Target: the bacterial ribosomal silencing factor RsfS.

Target sequence: MKTIDKAKLCLRVVGERKAISPVLLEIGKLSSITDYFLVASGNSSRQVQAIVRHVSTQLKNNGFRLYGIEGEQEGHWVLMDYGDVVIHIFYQPFREFYDIEGLWVEAPRIHPAAPEETESEQ

Starting nanobody, numbered sequentially along the chain: QVQLQESGGGLVEAGGSLRLSCLGSGLVSNLIVMGWFRQAPGKEREFVASIWLANGRPNYADSVKGRFTISRDNAKNTVYLQMSSLKPEDTAVYYCAGIIRGPTYVWGQGTQVTVSS

All structures and binding outcomes here are computed predictions, not measurements.

## Variant 1: position 50

Status of Ser50→Lys: predicted affinity greatly diminished versus the parent, the best design so far. The binder's Ser50, in CDR2, lies against target Phe97 and hydrogen-bonds to its backbone. With lysine, no reliable complex emerges, perhaps because a long, charged chain cannot fit there. Ser50 stays.

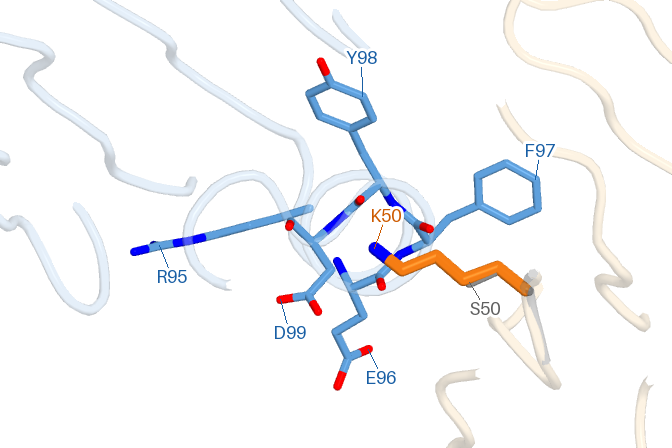
Ser50→Lys laid onto the parent's pose near target Glu96, Phe97 and Tyr98, with the old side chain gray, the new one orange and target residues blue. The close-ups each come from a single predicted structure, whose polar contacts are dashed; some don't hold up in repeat predictions, and the text doesn't count them.

## Variant 2: positions 34 and 105

Taken together, Met34→Arg and Tyr105→Glu are predicted to bind the target far less tightly than the parent. CDR1 position 34 only grazes target Phe97 with either residue. In CDR3, Tyr105 rests on target Trp77, Phe94 and Phe97 and hydrogen-bonds to the Phe94 backbone. Glutamate keeps only the Phe94 packing, adding contact and a hydrogen bond with target His76, while binder Asn59 gains contact with target Asp99. Lost aromatic packing may contribute, but the replacements cannot be separated here. Neither is kept.

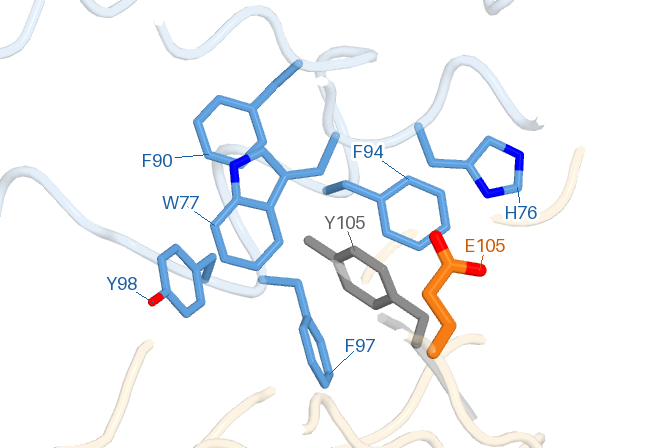
Tyr105→Glu with target His76, Trp77, Phe94 and Phe97.

## Variant 3: positions 52 and 105

Once Trp52→Arg and Tyr105→Asp are made, the binder is expected to grip the target more tightly than the parent does. In CDR2, arginine preserves tryptophan's hydrogen bond to the target Tyr98 backbone and its contact with target Leu103, but no longer packs against Tyr98. Binder Asp105 touches target His76 and Phe94 and hydrogen-bonds to His76, despite the like charge of target Glu74 nearby.

These contacts resemble those of Glu105, so they do not explain the opposite outcome. Both replacements enter the parent.

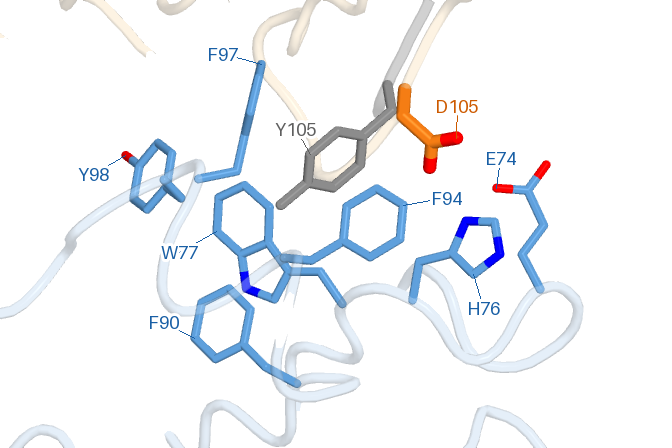
Tyr105→Asp with target Glu74, His76, Trp77, Phe94 and Phe97.

## Variant 4: position 34

Met34→Arg, compared with the new parent, gives roughly equivalent predicted binding. Both side chains merely brush target Phe97. This suggests that arginine alone does not account for the loss in variant 2, although the parent differs. Met34 stays.

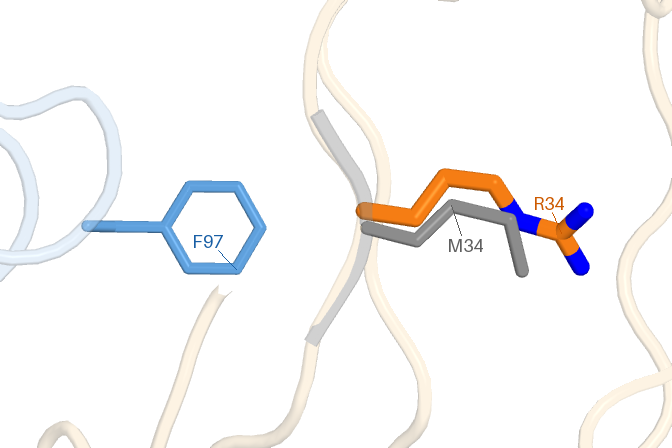
Met34→Arg beside target Phe97.

## Variant 5: positions 35 and 57

The Gly35→Gln and Arg57→Val replacements severely compromise predicted affinity. In the parent, CDR1 Gly35 just reaches target Phe97, and CDR2 Arg57 skims target Asp99, Gly102 and Val105. The variant cannot be placed reliably. Glutamine may crowd Phe97, or the positive charge near Asp99 may be missed. Both are dropped.

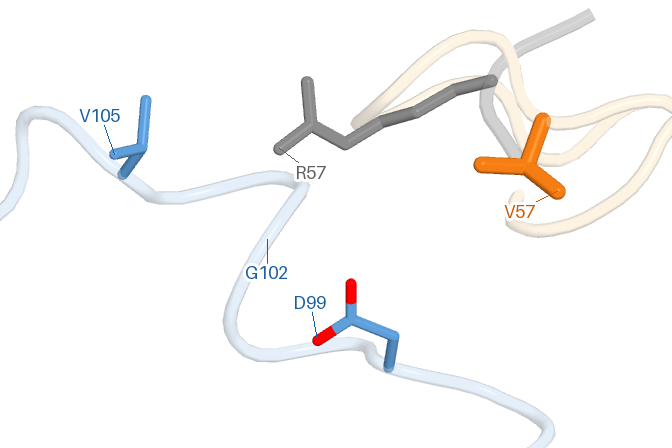
Arg57→Val near target Asp99, Gly102 and Val105.

## Variant 6: positions 99 and 103

Status of Ile99→Phe with Pro103→Phe: modelled affinity far below the parent's. In CDR3, Ile99 nestles among target Trp77, Phe97 and Tyr98, while Pro103 meets target Glu70 and Trp77. No dependable binding geometry remains. Two added rings may overfill the site, and removing proline may loosen the loop. The parent stands.

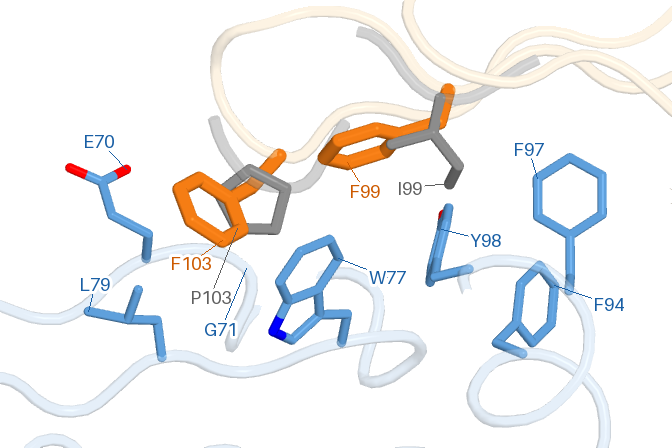
Ile99→Phe and Pro103→Phe with target Glu70, Trp77, Phe97 and Tyr98.

## Variant 7: positions 52 and 99

The variant combining Arg52→Ser and Ile99→Phe may well bind far less tightly than the parent, according to the prediction. Its placement is uncertain. Serine is probably too short for the binder Arg52 contacts with target Tyr98 and Leu103. Phenylalanine at binder position 99 is common to this loss and the previous one, which makes it a suspect without isolating it. Neither carries forward.

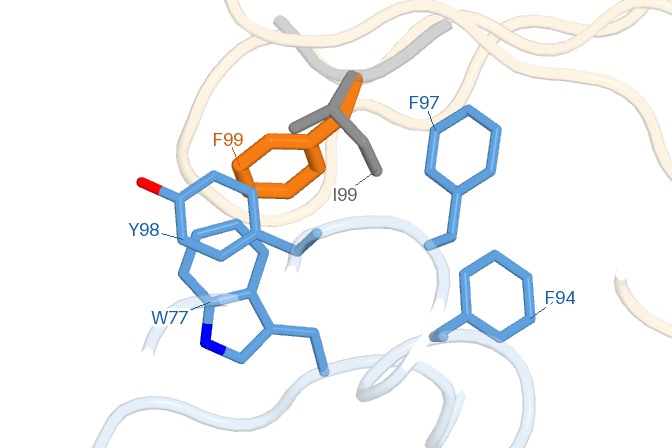
Ile99→Phe laid onto the parent's pose among target Trp77, Phe94, Phe97 and Tyr98.

## Variant 8: positions 52 and 105

With Arg52→Tyr and Asp105→Glu, the binder is expected to hold the target about as tightly as the parent does. Tyr52 retains the hydrogen bond to the target Tyr98 backbone and the Leu103 contact, and restores packing against Tyr98. Glu105 keeps the target His76 and Phe94 contacts without sitting close to Glu74.

Glutamate is thus tolerated in this setting, so variant 2 may reflect its particular combination of residues. The parent is unchanged.

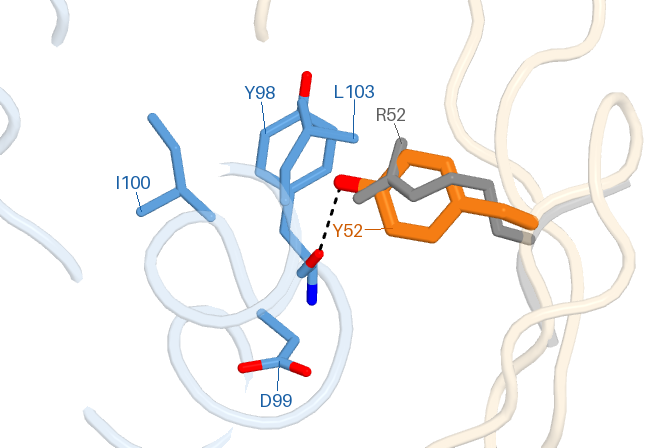
Arg52→Tyr with target Tyr98, Asp99 and Leu103.

## Variant 9: positions 57 and 105

Arg57→Ser plus Asp105→Gly, compared with the parent, gives worse predicted binding. Neither new residue keeps a consistent contact. Arg57's light touch on target Asp99, Gly102 and Val105 disappears, as do Asp105's hydrogen bond to target His76 and its packing against His76 and Phe94. Any relief from target Glu74's charge apparently fails to compensate. Both are discarded.

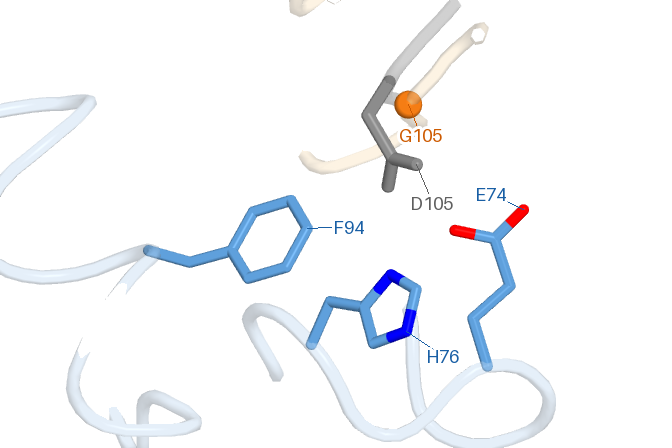
Asp105→Gly near target Glu74, His76 and Phe94.

## Variant 10: positions 33 and 59

The Val33→Leu and Asn59→Thr replacements sharply reduce computed affinity. CDR1 Val33 sits against target Phe97 and Tyr98, and CDR2 Asn59 hydrogen-bonds to the target Glu96 backbone. The variant yields no trustworthy complex. Leucine may be too long for a close fit against the rings, though threonine's share is unknown. Neither is retained.

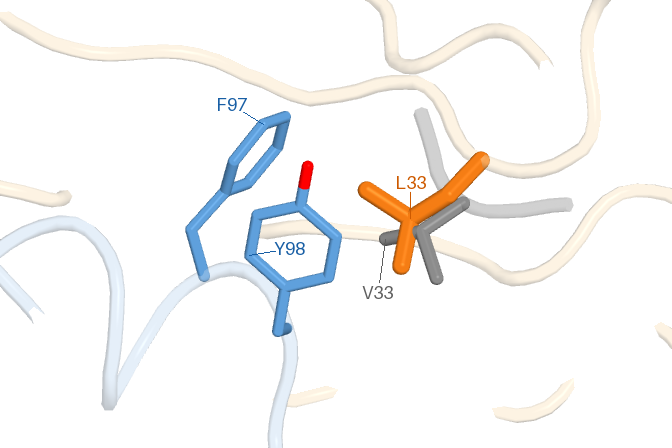
Val33→Leu against target Phe97 and Tyr98.

## Variant 11: positions 35 and 98

Status of Gly35→Ala with Gly98→Asn: predicted affinity greatly diminished. These binder glycines, in CDR1 and CDR3, both lie at the fringe of target Phe97, and replacing them leaves the binding mode unresolved. They may provide room for the ring, or backbone shapes that other residues adopt poorly. Both glycines stay.

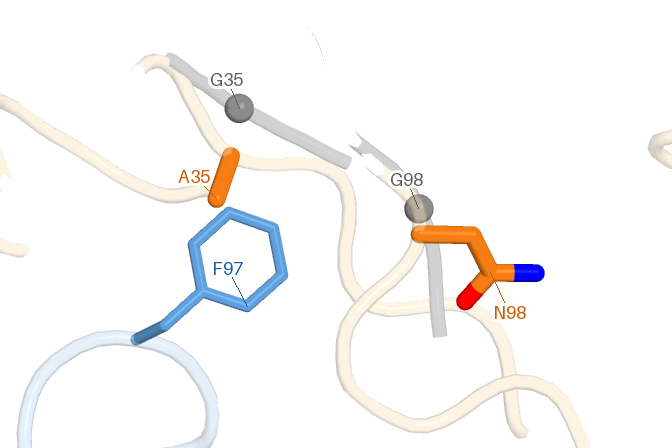
Gly35→Ala and Gly98→Asn laid onto the parent's pose beside target Phe97.

## Variant 12: positions 98 and 99

Together, Gly98→Arg and Ile99→Tyr are predicted to bind much less tightly than the parent. Binder Arg98 finds no lasting partner. Tyr99 keeps isoleucine's contacts with target Trp77, Phe97 and Tyr98 and adds Phe94, while binder Pro103 reaches target Leu79. However, binder Asp105 loses its hydrogen bond to target His76 and its packing against Phe94. The added bulk may shift CDR3, costing more than the new contacts supply. The parent stands.

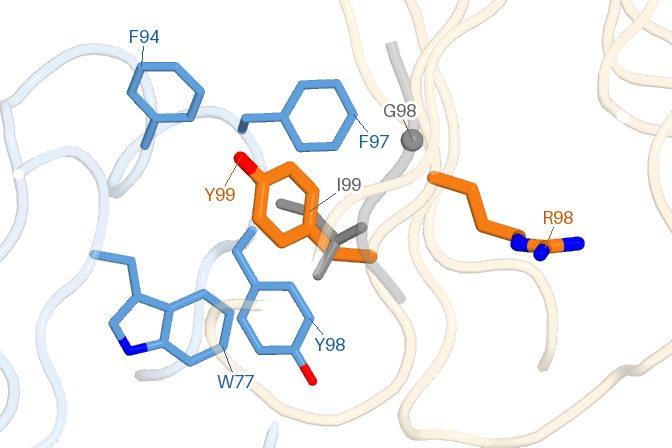
Gly98→Arg and Ile99→Tyr with target Trp77, Phe94, Phe97 and Tyr98.

## Variant 13: positions 32 and 50

Once Ile32→Arg and Ser50→Thr are made, the modelled grip is far looser than the parent's. CDR1 Ile32 contacts target Tyr98, and binder Ser50 hydrogen-bonds to the target Phe97 backbone. The variant has no convincing docked structure. Threonine retains a hydroxyl, but its methyl may crowd Phe97; arginine could also disrupt the nonpolar contact with Tyr98. Both are dropped.

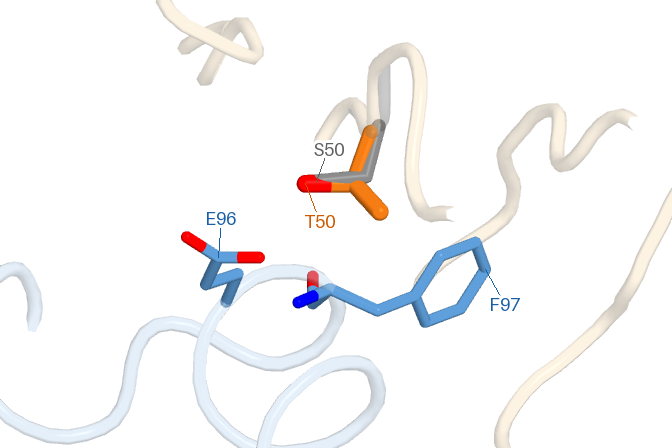
Ser50→Thr laid onto the parent's pose beside target Glu96 and Phe97.

## Variant 14: position 59

Asn59→Arg, set against the parent, gives about the same predicted binding. The hydrogen bond to the target Glu96 backbone gives way to packing and a salt bridge with target Asp99, while binder Phe47 loses contact with target Pro93. Gains and losses seem to cancel, so Asn59 stays.

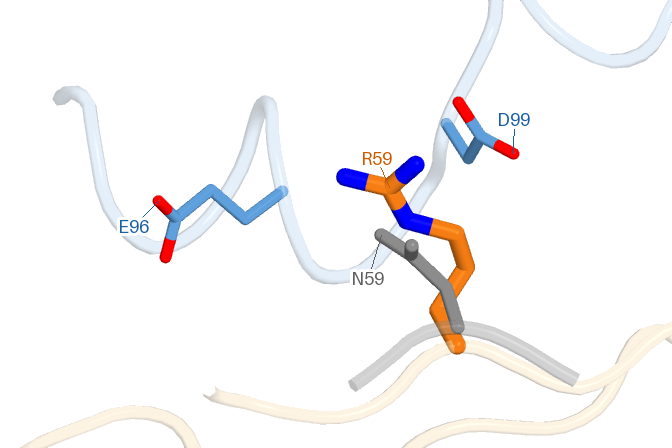
Asn59→Arg with target Glu96 and Asp99.

## Variant 15: positions 35 and 52

The Gly35→Asp and Arg52→Lys replacements heavily compromise predicted affinity, and no reliable complex forms in the model. Aspartate would put a charge where glycine grazes target Phe97. Lysine preserves the charge of binder Arg52 but may not reproduce its contacts with target Tyr98 and Leu103. Every variant replacing Gly35 fares badly, though always with a second replacement. Neither is kept.

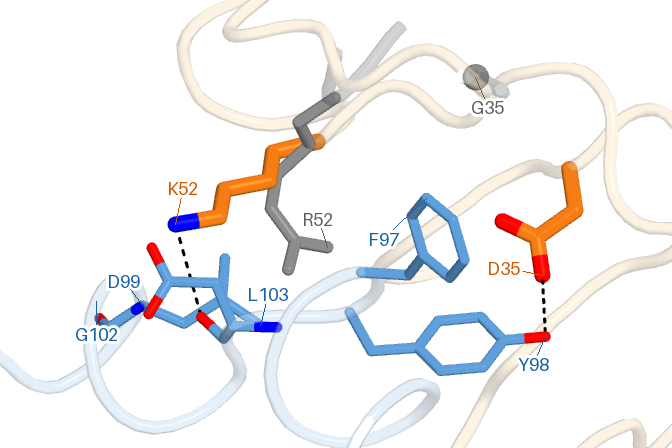
Gly35→Asp and Arg52→Lys with target Phe97, Tyr98 and Leu103.

## Variant 16: position 99

Status of Ile99→Trp: computed affinity far below the parent's. Isoleucine's fit among target Trp77, Phe97 and Tyr98 gives way to an uncertain binding mode. This single replacement supports what the phenylalanine and tyrosine variants suggest: the space probably suits a compact aliphatic chain better than a ring. Ile99 stays.

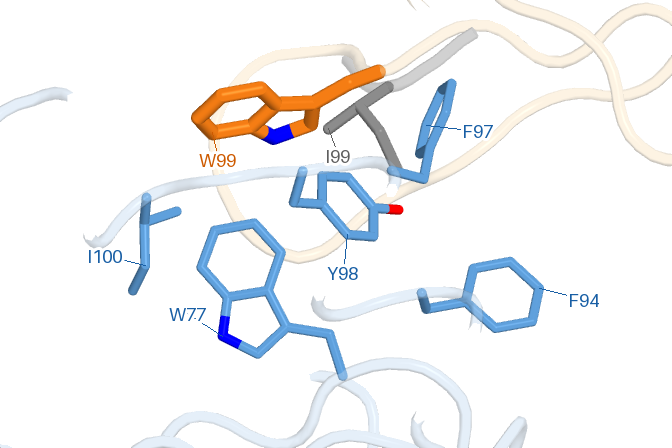
Ile99→Trp among target Trp77, Phe94, Phe97 and Tyr98.

## Variant 17: positions 100 and 102

The variant with Ile100→Gly and Gly102→Thr may well bind more tightly than the parent, by the prediction. Neither original CDR3 residue holds a consistent contact. Now Gly100 brushes target Trp77 and Tyr98, and Thr102 leans on target Glu70. Binder Pro103 also gains target Leu79, and binder Arg52 adds a hydrogen bond to the target Asp99 backbone. Moving the glycine may let the loop settle closer, but neither replacement can be credited alone. Both join the parent.

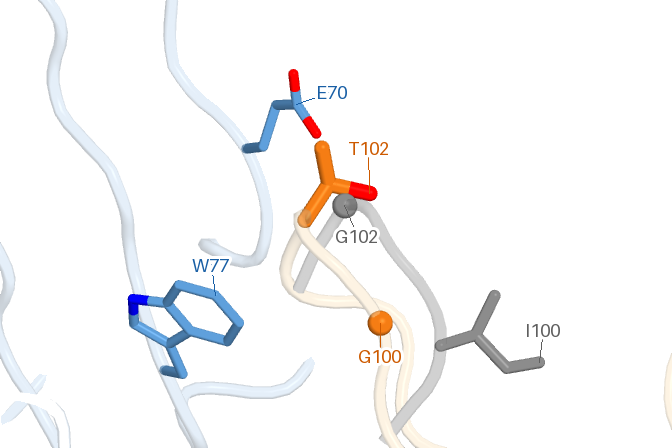
Ile100→Gly and Gly102→Thr with target Glu70 and Trp77.

## Variant 18: position 59

Once Asn59→Val is made, the binder is expected to grip more tightly than the parent does. Valine gives up the hydrogen bond to the target Glu96 backbone and rests against target Asp99. Binder Arg52 also loses its hydrogen bond to the target Tyr98 backbone. A compact nonpolar group may be cheaper to bury than an amide, though the contacts alone do not explain the gain. Val59 carries forward.

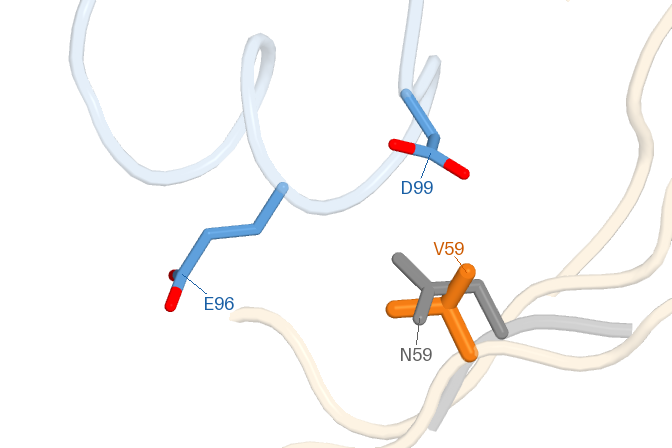
Asn59→Val with target Glu96 and Asp99.

## Variant 19: positions 34 and 103

Met34→Trp plus Pro103→Tyr, compared with the parent, gives far worse predicted binding. Trp34 still only grazes target Phe97, and Tyr103 shares proline's partners, target Glu70, Trp77 and Leu79. Binder Arg52 regains its hydrogen bond to the target Tyr98 backbone, but Gly100 loses its backbone hydrogen bond to Tyr98, and Asp105 approaches the like-charged target Glu74. The loop may shift without proline, or tryptophan may strain the nanobody's core. Both are discarded.

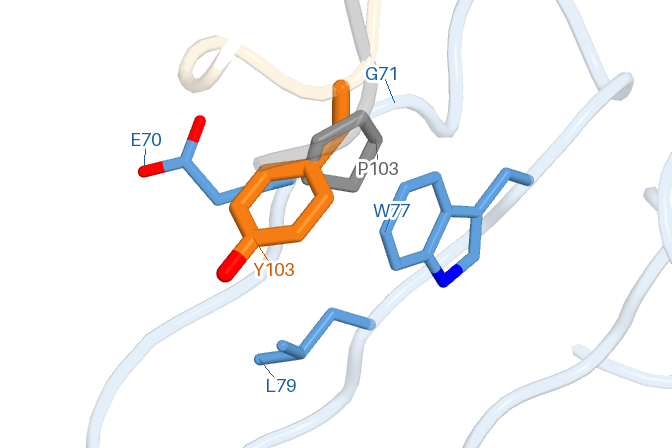
Pro103→Tyr with target Glu70, Trp77 and Leu79.

## The resulting design

Variant 18 is the best overall, with a confidently modelled interface and predicted binding far better than the start. It carries Trp52→Arg, Asn59→Val, Ile100→Gly, Gly102→Thr and Tyr105→Asp.

Final sequence: QVQLQESGGGLVEAGGSLRLSCLGSGLVSNLIVMGWFRQAPGKEREFVASIRLANGRPVYADSVKGRFTISRDNAKNTVYLQMSSLKPEDTAVYYCAGIGRTPTDVWGQGTQVTVSS

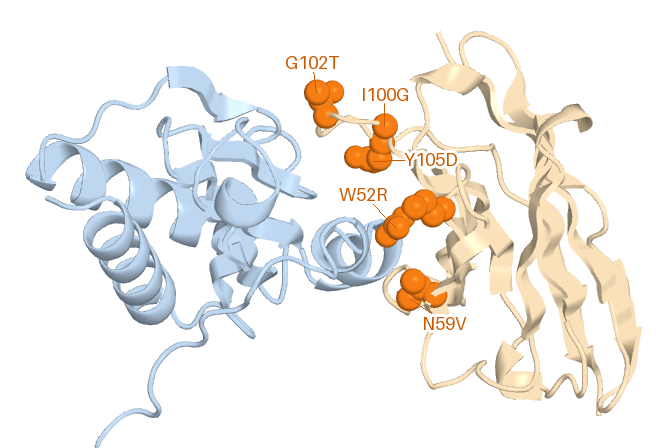
The final complex, with the target pale blue, the binder pale orange and side chains that differ from the start as orange spheres.

## What the target wants

The predictions favor a close, nonpolar fit around target Trp77, Phe94, Phe97 and Tyr98. The binder's framework rings Phe37, Phe47 and Trp107, never varied here, cover the patch of target Pro93, Phe94 and Phe97. Compact Val33, Ala97 and Ile99 complete the fit, with Ser50 hydrogen-bonding to the target Phe97 backbone and glycines 35 and 98 apparently leaving room.

At the edges, the models favor arginine or tyrosine at binder position 52 against target Leu103, Arg57 bonding to the target Gly102 backbone, and valine at 59 against target Asp99. In CDR3, they favor Gly100 paired with Thr102, proline at 103 against target Glu70, Trp77 and Leu79, and an acidic residue at 105 bonding to target His76, though its value depends on the accompanying residues.

The clearest things to avoid are lysine at binder position 50 and tryptophan at 99. Paired replacements also caution against other rings at 99 or 103 and extra bulk at 33, 35, 50 or 98.